Shaping a nanobody to a Bacteroidales nucleotidyl transferase domain

A tryptophan sits on a helix of our target, among charged and polar neighbours. The target is a polymerase nucleotidyl transferase domain-containing protein from Bacteroidales, and our binder is a nanobody. Every structure and effect here comes from a prediction model, and none is confirmed by experiment.

Here is the target: MDIHELARQNQQSAWKVLEDTCIIEAWERIGATVHLVGSLRTGLLAKSRDIDIHIYTDRLDVGESFSVIRELAERLPLQEIQYRNLIHTEEECMEWHALYKDREQNTWKFDMIHIRKGSRYDGVVEKVTAAIAERLTPEIRKTILQIKFDVPDGVTIPGIEIYHAVFTGGVRTYKELEEWRKTNQLADSLGWLP

And here is the starting nanobody: EVQLLESGGGLVQPGGSLRLSCAASGRILRIYAMAWFRQAPGKERELVSEIMPLDTKIYADSVKGRFTISRDNSKNTLYLQMNSLKPEDTAVYYCNAGLMLDDKPQSYWGQGTLVTVSS

Predicted starting complex, target first:
């Protein structure tokens, strides 16, 4: 089975998991605006089981954020939940990382970032996501997916670094990505506007 | 028992237009992605356009600006509006759908519809 079909199958599973869990609706019930971001949103999810969600409210209330997570933990088979309080940092957010076991016994990671509306990073990832999606072609998508499949087990390379290398650096293979990373720092990719 | 049926192919002069349709029928629970592929004689099948959730669309460079993909979820039907057709667009066009059946991802293909662009 080619890597395009493997990635497509994983993406279909991810969408069903997102729909079945009703995680977006749980956040919307507290009045939040919720955006799917990252690789699933752009169709660039390859082999990982990660779903990235940004949640926006006018104010960051710890108790309110915990109330959503409590509902999810009571309703869903969550194996692990991690919390980071970044409210009093420039990021002005709370991070929730949850491990969900689906009906096929696969583990999905939900990265839920609860962000203050109007904060420094409000809408930044969404803008980058949209710009990437606008520039995609079937050929570029296949290239990115192939690179992601070729990343060795145990090696973590952020998706944004791969996209930056492909769109700006002309990188087309994992071997070329390794070379590109020797002279290009992650920080340049994190600040990259596509 | 999921079936995809393409229609709308035919012979057209360069510069002309055609609208392809793909009707999905059978036991269908949820369709997540639909796509048009094409295959010219002696060439490999290539993706022409795909529509993904949240109305996310992708187009091959060779058709961008000339072709428009859309779908009608109430009828489970995919469309491809093809304008400014060129002889290079001559191919059999195939509909493809990615869906979930019994919590498992499935992919289905239509039998194809021939598009010929010739003067």
């Amino acid at each position: 089975m080619d890597i395009h079909e493997l990635a497509r199958q994983n993406q279909q599973s991810a969408w069903k998991v997102l729909e079945d869990t009703c995680i977006i609706e749980a956040w919307e019930r507290i009045g939040a605006t919720v955006h799917l971001v990252g690789s699933l949103r752009t169709g660039l999810l390859a082999k990982s089981r990660d779903i990235d969600i940004h949640i926006y409210t006018d104010r960051l209330d710890v108790g309110e954020s915990f109330s959503v997570i409590r509902e999810l933990a009571e309703r869903l088979p969550l194996q692990e939940i991690q919390y980071r309080n970044l409210i009093h940092t420039e990021e002005e957010c709370m991070e929730w990382h949850a491990l969900y076991k689906d009906r096929e016994q696969n583990t999905w990671k939900f990265d839920m970032i609860h962000i203050r509306k109007g904060s420094r990073y409000d809408g930044v990832v969404e803008k980058v996501t949209a710009a990437i999606a606008e520039r995609l072609t079937p050929e570029i998508r296949k290239t990115i997916l192939q690179i992601k499949f070729d990343v060795p087990d145990g090696v973590t390379i952020p998706g944004i670094e791969i996209y930056h290398a492909v769109f700006t650096g002309g990188v087309r293979t994992y071997k070329e990505l390794e070379e590109w990373r020797k002279t290009n720092q992650l920080a340049d990719s994190l600040g990259w506007l596509p | 028992e999921v079936q995809l049926l393409e229609s709308g192919g035919g012979l057209v002069q360069p510069g002309g237009s055609l609208r392809l349709s793909c009707a999905a029928s059978g036991r269908i629970l949820r369709i997540y992605a639909m796509a048009w592929f094409r295959q010219a004689p002696g060439k490999e099948r290539e993706l022409v356009s795909e529509i993904m959730p949240l109305d996310t669309k992708i187009y091959a460079d060779s058709v961008k600006g000339r072709f428009t993909i859309s779908r009608d979820n109430s009828k489970n039907t995919l469309y491809l509006q093809m304008n400014s057709l060129k002889p290079e667009d001559t191919a059999v066009y195939y509909c493809n759908a990615g869906l979930m059946l019994d919590d498992k991802p499935q992919s289905y293909w239509g039998q194809g519809t021939l598009v010929t662009v010739s003067s």

We number each chain sequentially, without an antibody scheme. The tryptophan is target W15, contacted by binder Y32, P53 and L54. Along its helix lie R8, Q12, K16, E19 and D20, and a second target patch runs from L136 to R141. Replacements are always in the binder, and each variant is compared with the parent sequence, the best design so far.

We begin with A33K/Y59H/D103H. Binder A33 grazes target R8, Y59 grazes target T137 and P138, and D103 forms salt bridges with target K16 and R103. Relative to the parent sequence, the predicted interaction is much weaker. No reliable pose emerges. Losing the acid or putting lysine near an arginine could hurt, but we cannot separate the causes.

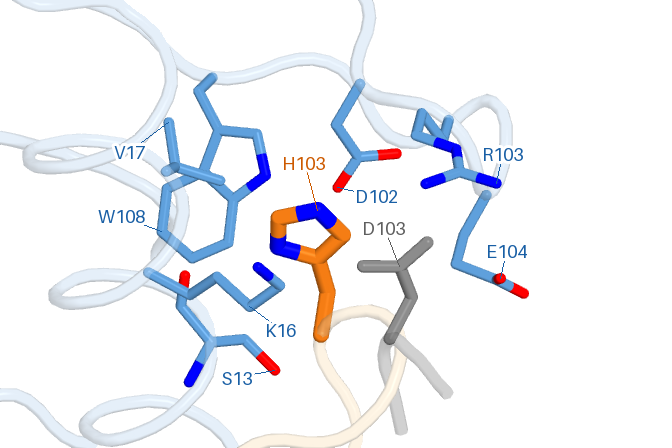
D103H overlaid on the earlier pose near target K16 and R103, with the old side chain gray, the new one orange and target residues blue. In every panel, a dashed line is a polar contact in that particular model; the text follows the consensus of the predictions, so the two can differ.

L54E changes a CDR2 leucine that rests against target W15 and R41. The computed verdict is a large setback, and the model cannot place the binder confidently. Glutamate might pair with arginine, but this spot seems to prefer a hydrophobic side chain.

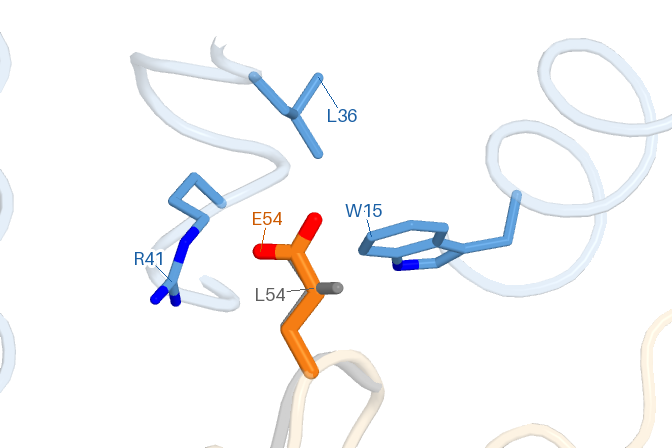
L54E overlaid on the earlier pose, beside target W15, L36 and R41.

A97W enlarges a CDR3 alanine that only brushes target R8. Per the model, it probably enhances recognition. The tryptophan still only brushes R8. Binder D103 now lies against target K16, while salt bridges from binder R30 to target E19 and from D103 to target R103 disappear. These contacts do not explain the gain. A97W joins the parent sequence.

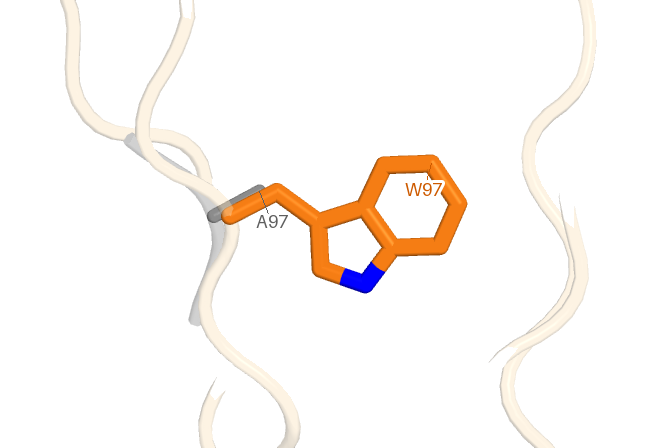
A97W, with no target residue close enough to draw.

L54N/S107E changes the leucine on target W15 and R41, along with a serine at the fringe of target E5 and R8. Predicted affinity drops sharply, with no dependable pose. A second polar residue at 54 fits a need for hydrophobic contact, though S107E may contribute.

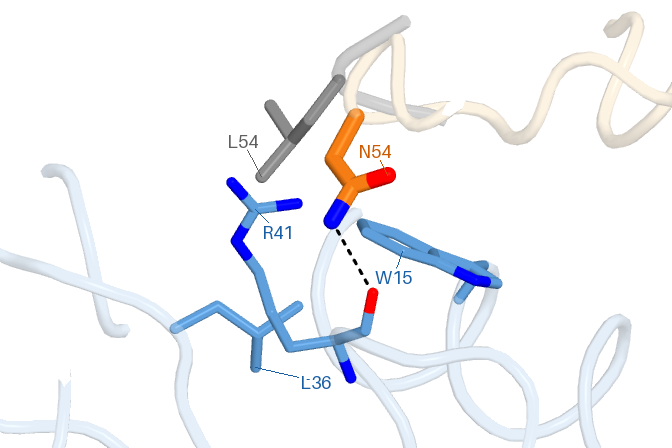
L54N beside target W15, L36 and R41.

Now take M100R/P105L, in CDR3. The methionine contacts target Q12 and K16, and the proline target Q9 and Q12. The modelled interaction becomes far weaker. The arginine forms salt bridges with target E19 and D20 but sits near the positive K16, and the leucine covers target Q12, S13 and K16. Binder L99 loses its backbone hydrogen bond to Q12, which may be part of the cost.

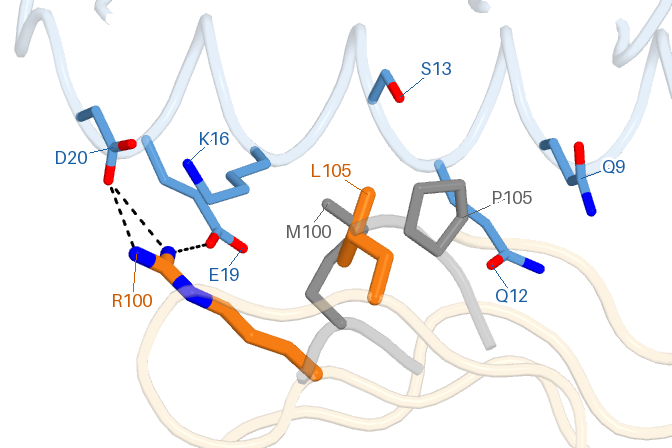
M100R/P105L among target Q9, Q12, S13, K16, E19 and D20.

L29S/M100R/P105L repeats that pair and also changes a CDR1 leucine with no stable target contact. This time we have a predicted improvement. Binder R100 and L105 make the same contacts as in the previous variant, but the L99 hydrogen bond is not lost, and binder E50 gains one to target H4. L29S alone distinguishes the two variants, yet the serine makes no stable contact either, so it presumably acts indirectly, perhaps through loop shape. All three carry forward.

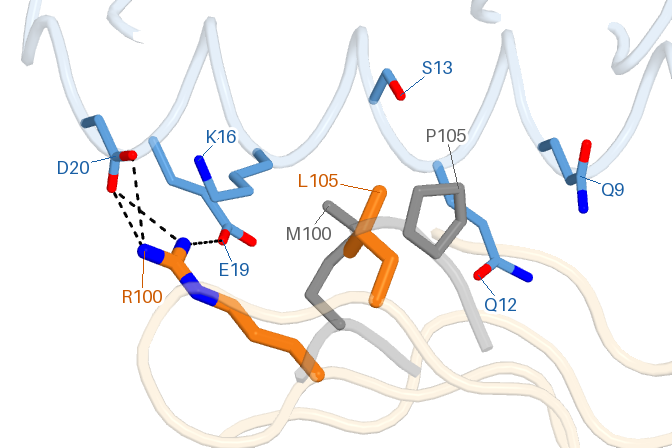
M100R/P105L in the variant carrying L29S, with target Q12, S13, K16, E19 and D20.

Q106L replaces a glutamine that just reaches target Q12. The model suggests badly impaired recognition. The binder adopts a different pose, with the leucine against target L190. An exposed hydrophobic group may favor a competing placement.

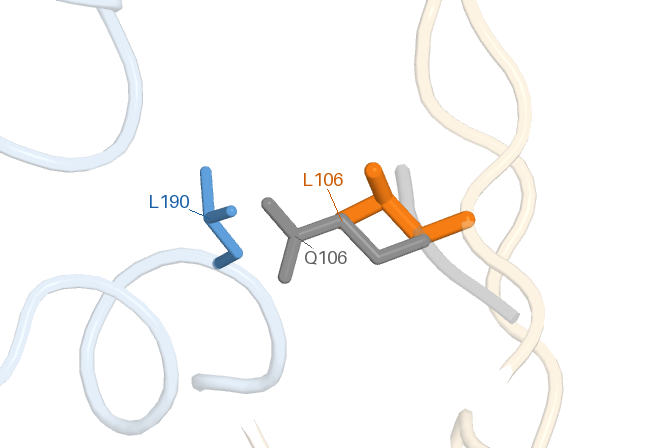
Q106L near target L190, with the old binder overlaid on the new pose.

L105N changes the leucine lying across target Q12, S13 and K16. Expected affinity falls steeply. Asparagine hydrogen-bonds to Q12 but gives up S13 and K16, and binder Y32 loses target E19. The hydrogen bond apparently cannot make up for leucine's broader coverage of the helix.

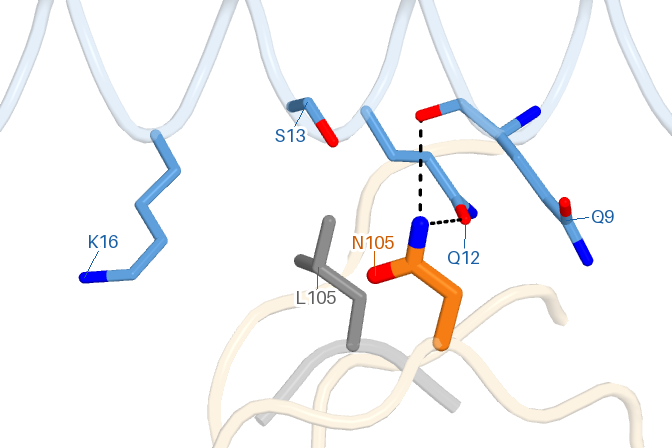
L105N beside target Q9, Q12, S13 and K16.

G98Q/R100Q alters a glycine skirting target R8 and Q12, and the arginine paired with target E19 and D20. Against the parent sequence, predicted binding is much weaker. Binder Q100 hydrogen-bonds to Q12, the salt bridges vanish, and binder Y32 trades target E19 for Q11. Lost charge pairing is a plausible cause, as is added bulk at 98.

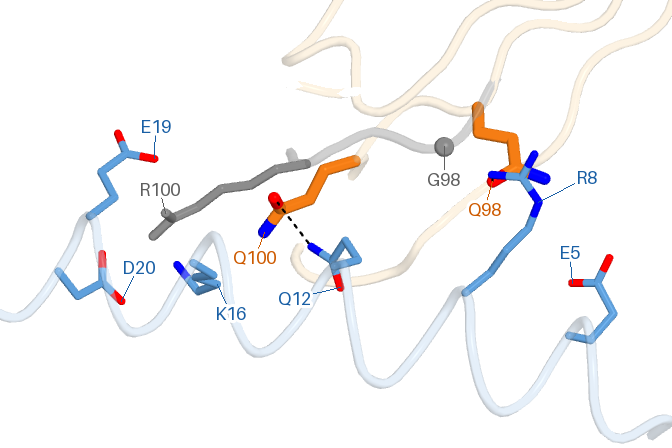
G98Q/R100Q with target R8, Q12, K16, E19 and D20.

M52Y replaces a CDR2 methionine in marginal contact with target T42, G43 and R141. In the calculation, it is a major setback. Tyrosine hydrogen-bonds to target Q11, while binder E50 loses target H4 and binder I58 loses target P138. The ring may push the neighbouring contacts out of register.

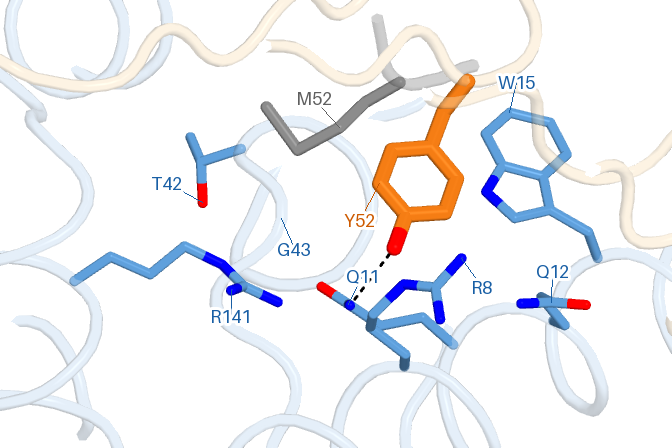
M52Y among target Q11, W15, T42, G43 and R141.

In Y59R/S107N, the tyrosine grazes target T137 and P138, and the serine target E5 and R8. Per the model, recognition probably improves. The arginine remains peripheral, while the asparagine gains a hydrogen bond to R8. That bond is a likely explanation, although neither replacement is tested alone. Both enter the parent sequence.

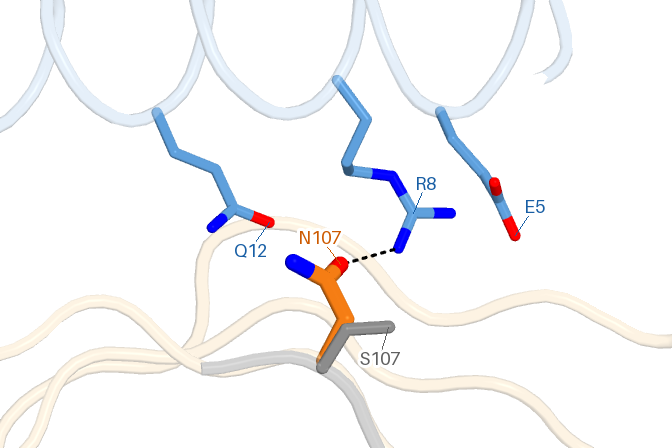
S107N beside target E5, R8 and Q12.

Next comes E50D/I58L/R100E. Binder E50 bridges target R8 and R141, I58 rests on target L136, P138 and R141, and R100 pairs with target E19 and D20. Computed affinity goes far down. The shorter aspartate keeps only R141, while leucine still covers its patch. Glutamate at 100 pairs with target K16 but faces the negative D20. Shortened reach and reversed charge may both matter.

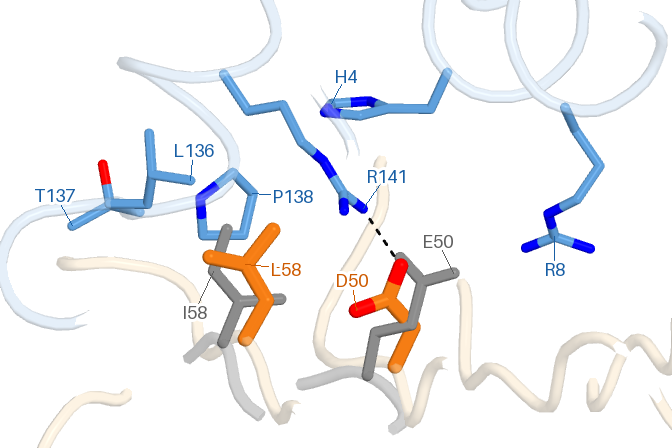
E50D/I58L with target R8, L136, P138 and R141.

A33H/I58F enlarges the alanine now touching target R8 and the isoleucine on target L136, P138 and R141. The predicted interaction is far weaker, and no pose is trustworthy. Either ring could crowd its site.

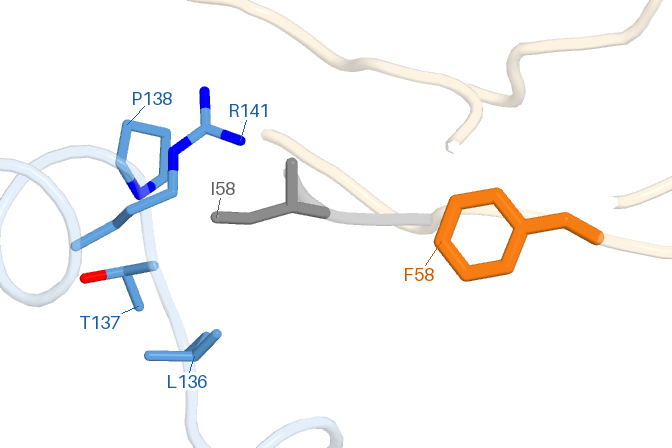
I58F overlaid on the earlier pose, near target L136, P138 and R141.

A33D/T56E/R100K changes that alanine by target R8, a threonine hydrogen-bonded to target R41, and the arginine on target E19 and D20. The prediction is a severe setback. Aspartate gains a salt bridge to R8, but the pose shifts, glutamate finds no stable partner, and lysine pairs only with D20. Binder L47 also leaves target P138. The new bridge seems to come at the expense of the wider fit.

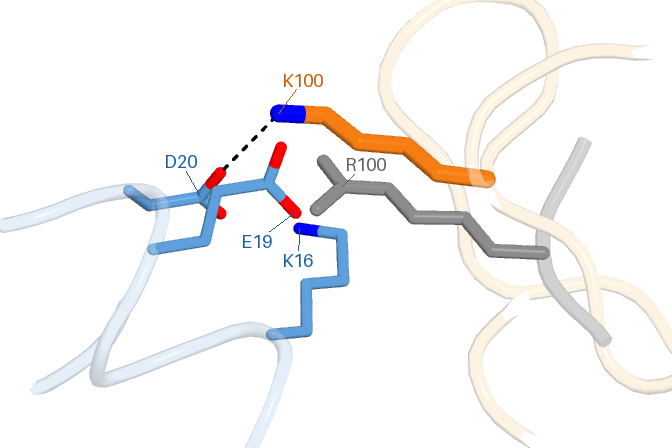
R100K beside target K16, E19 and D20.

Y32T/R100W replaces the tyrosine that lies on target Q12 and W15 and hydrogen-bonds to target E19, together with the arginine on E19 and D20. Modelled recognition probably suffers greatly, and the placement is uncertain. Removing both of these partners of E19 may leave that end of the site poorly anchored.

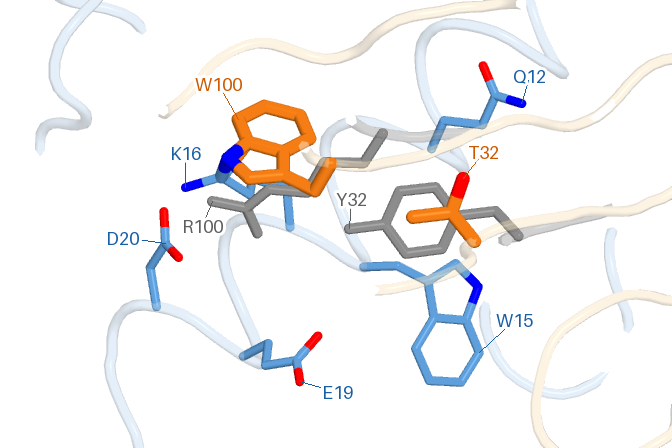
Y32T/R100W near target Q12, W15, K16, E19 and D20.

In P53G/I58K/N107R, the proline touches target W15, the isoleucine sits on target L136, P138 and R141, and the asparagine bonds to target R8. Predicted affinity plunges, without a credible pose. Glycine removes packing surface, and both new positive charges would lie near target arginines, so any of the three could be responsible.

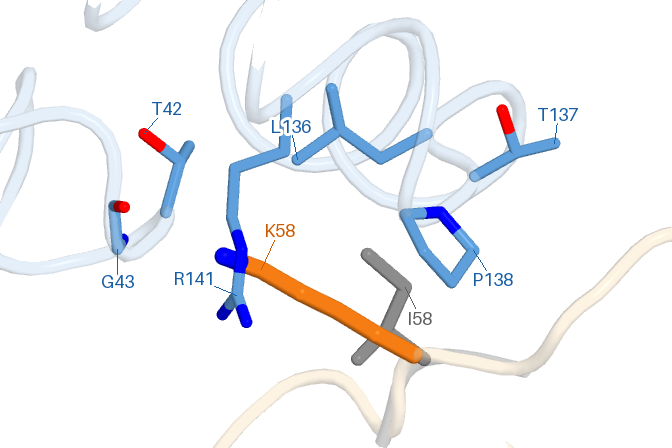
I58K overlaid on the earlier pose, near target L136, P138 and R141.

I58Q changes only the isoleucine on target L136, P138 and R141. Compared with the parent sequence, the computed interaction is much weaker. Glutamine holds no stable contact, binder L47 loses P138, and binder T56 loses target R41. A compact hydrophobic residue here probably seats its neighbours too.

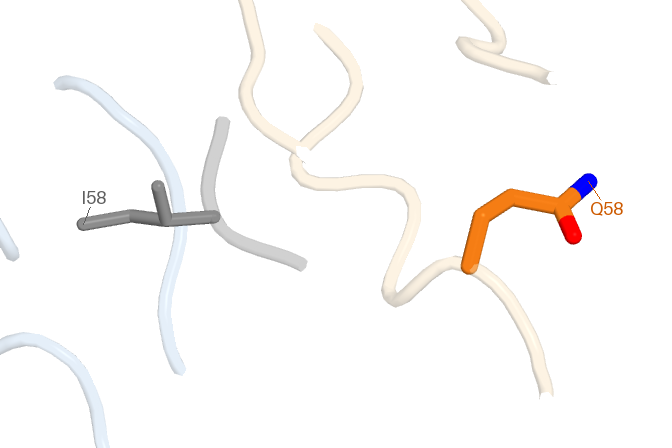
I58Q with the old binder overlaid on the new pose, and no target residue close enough to draw.

T56P/R100Y replaces the threonine bonded to target R41 and the arginine paired with target E19 and D20. The result is a large predicted setback, with no convincing pose. Proline lacks the hydroxyl and constrains the backbone, while tyrosine lacks the charge. Either could account for it.

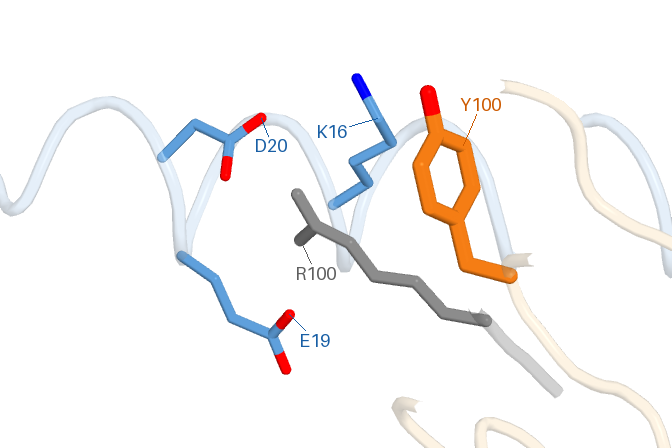
R100Y overlaid on the earlier pose, beside target K16, E19 and D20.

The best design overall therefore carries L29S/Y59R/A97W/M100R/P105L/S107N. It is predicted to bind far better than the start, with a confidently modelled interface.

Its sequence is: EVQLLESGGGLVQPGGSLRLSCAASGRISRIYAMAWFRQAPGKERELVSEIMPLDTKIRADSVKGRFTISRDNSKNTLYLQMNSLKPEDTAVYYCNWGLRLDDKLQNYWGQGTLVTVSS

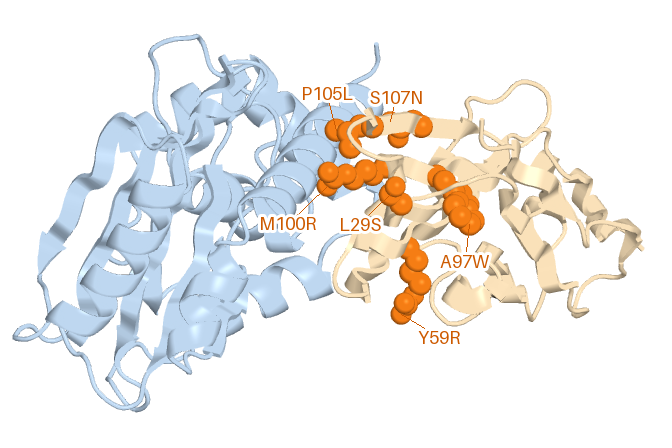
The final complex, with the target pale blue, the binder pale orange and side chains that differ from the start as orange spheres.

So what does this target want? The predictions favor hydrophobic packing in three places: binder Y32, P53 and L54 around target W15, binder I58 on target L136 and P138, and binder L105 across target Q12, S13 and K16. Single replacements support this most directly at 54, 58 and 105.

Around that packing, they favor charges with enough reach: binder E50 between target R8 and R141, and binder R100 toward target E19 and D20. Hydrogen bonds from binder Y32, T56 and N107 to target E19, R41 and R8 complete the set. This evidence comes from combined replacements, and M100R/P105L helps only in the company of L29S. Tryptophan at 97 is favored too, despite scant target contact.

The predictions disfavor polar residues at 54, 58 and 105, tyrosine at 52 and leucine at 106, and no variant that enlarges A33 fares well. Above all, they favor keeping the existing fit over gaining a hydrogen bond or salt bridge that disturbs it.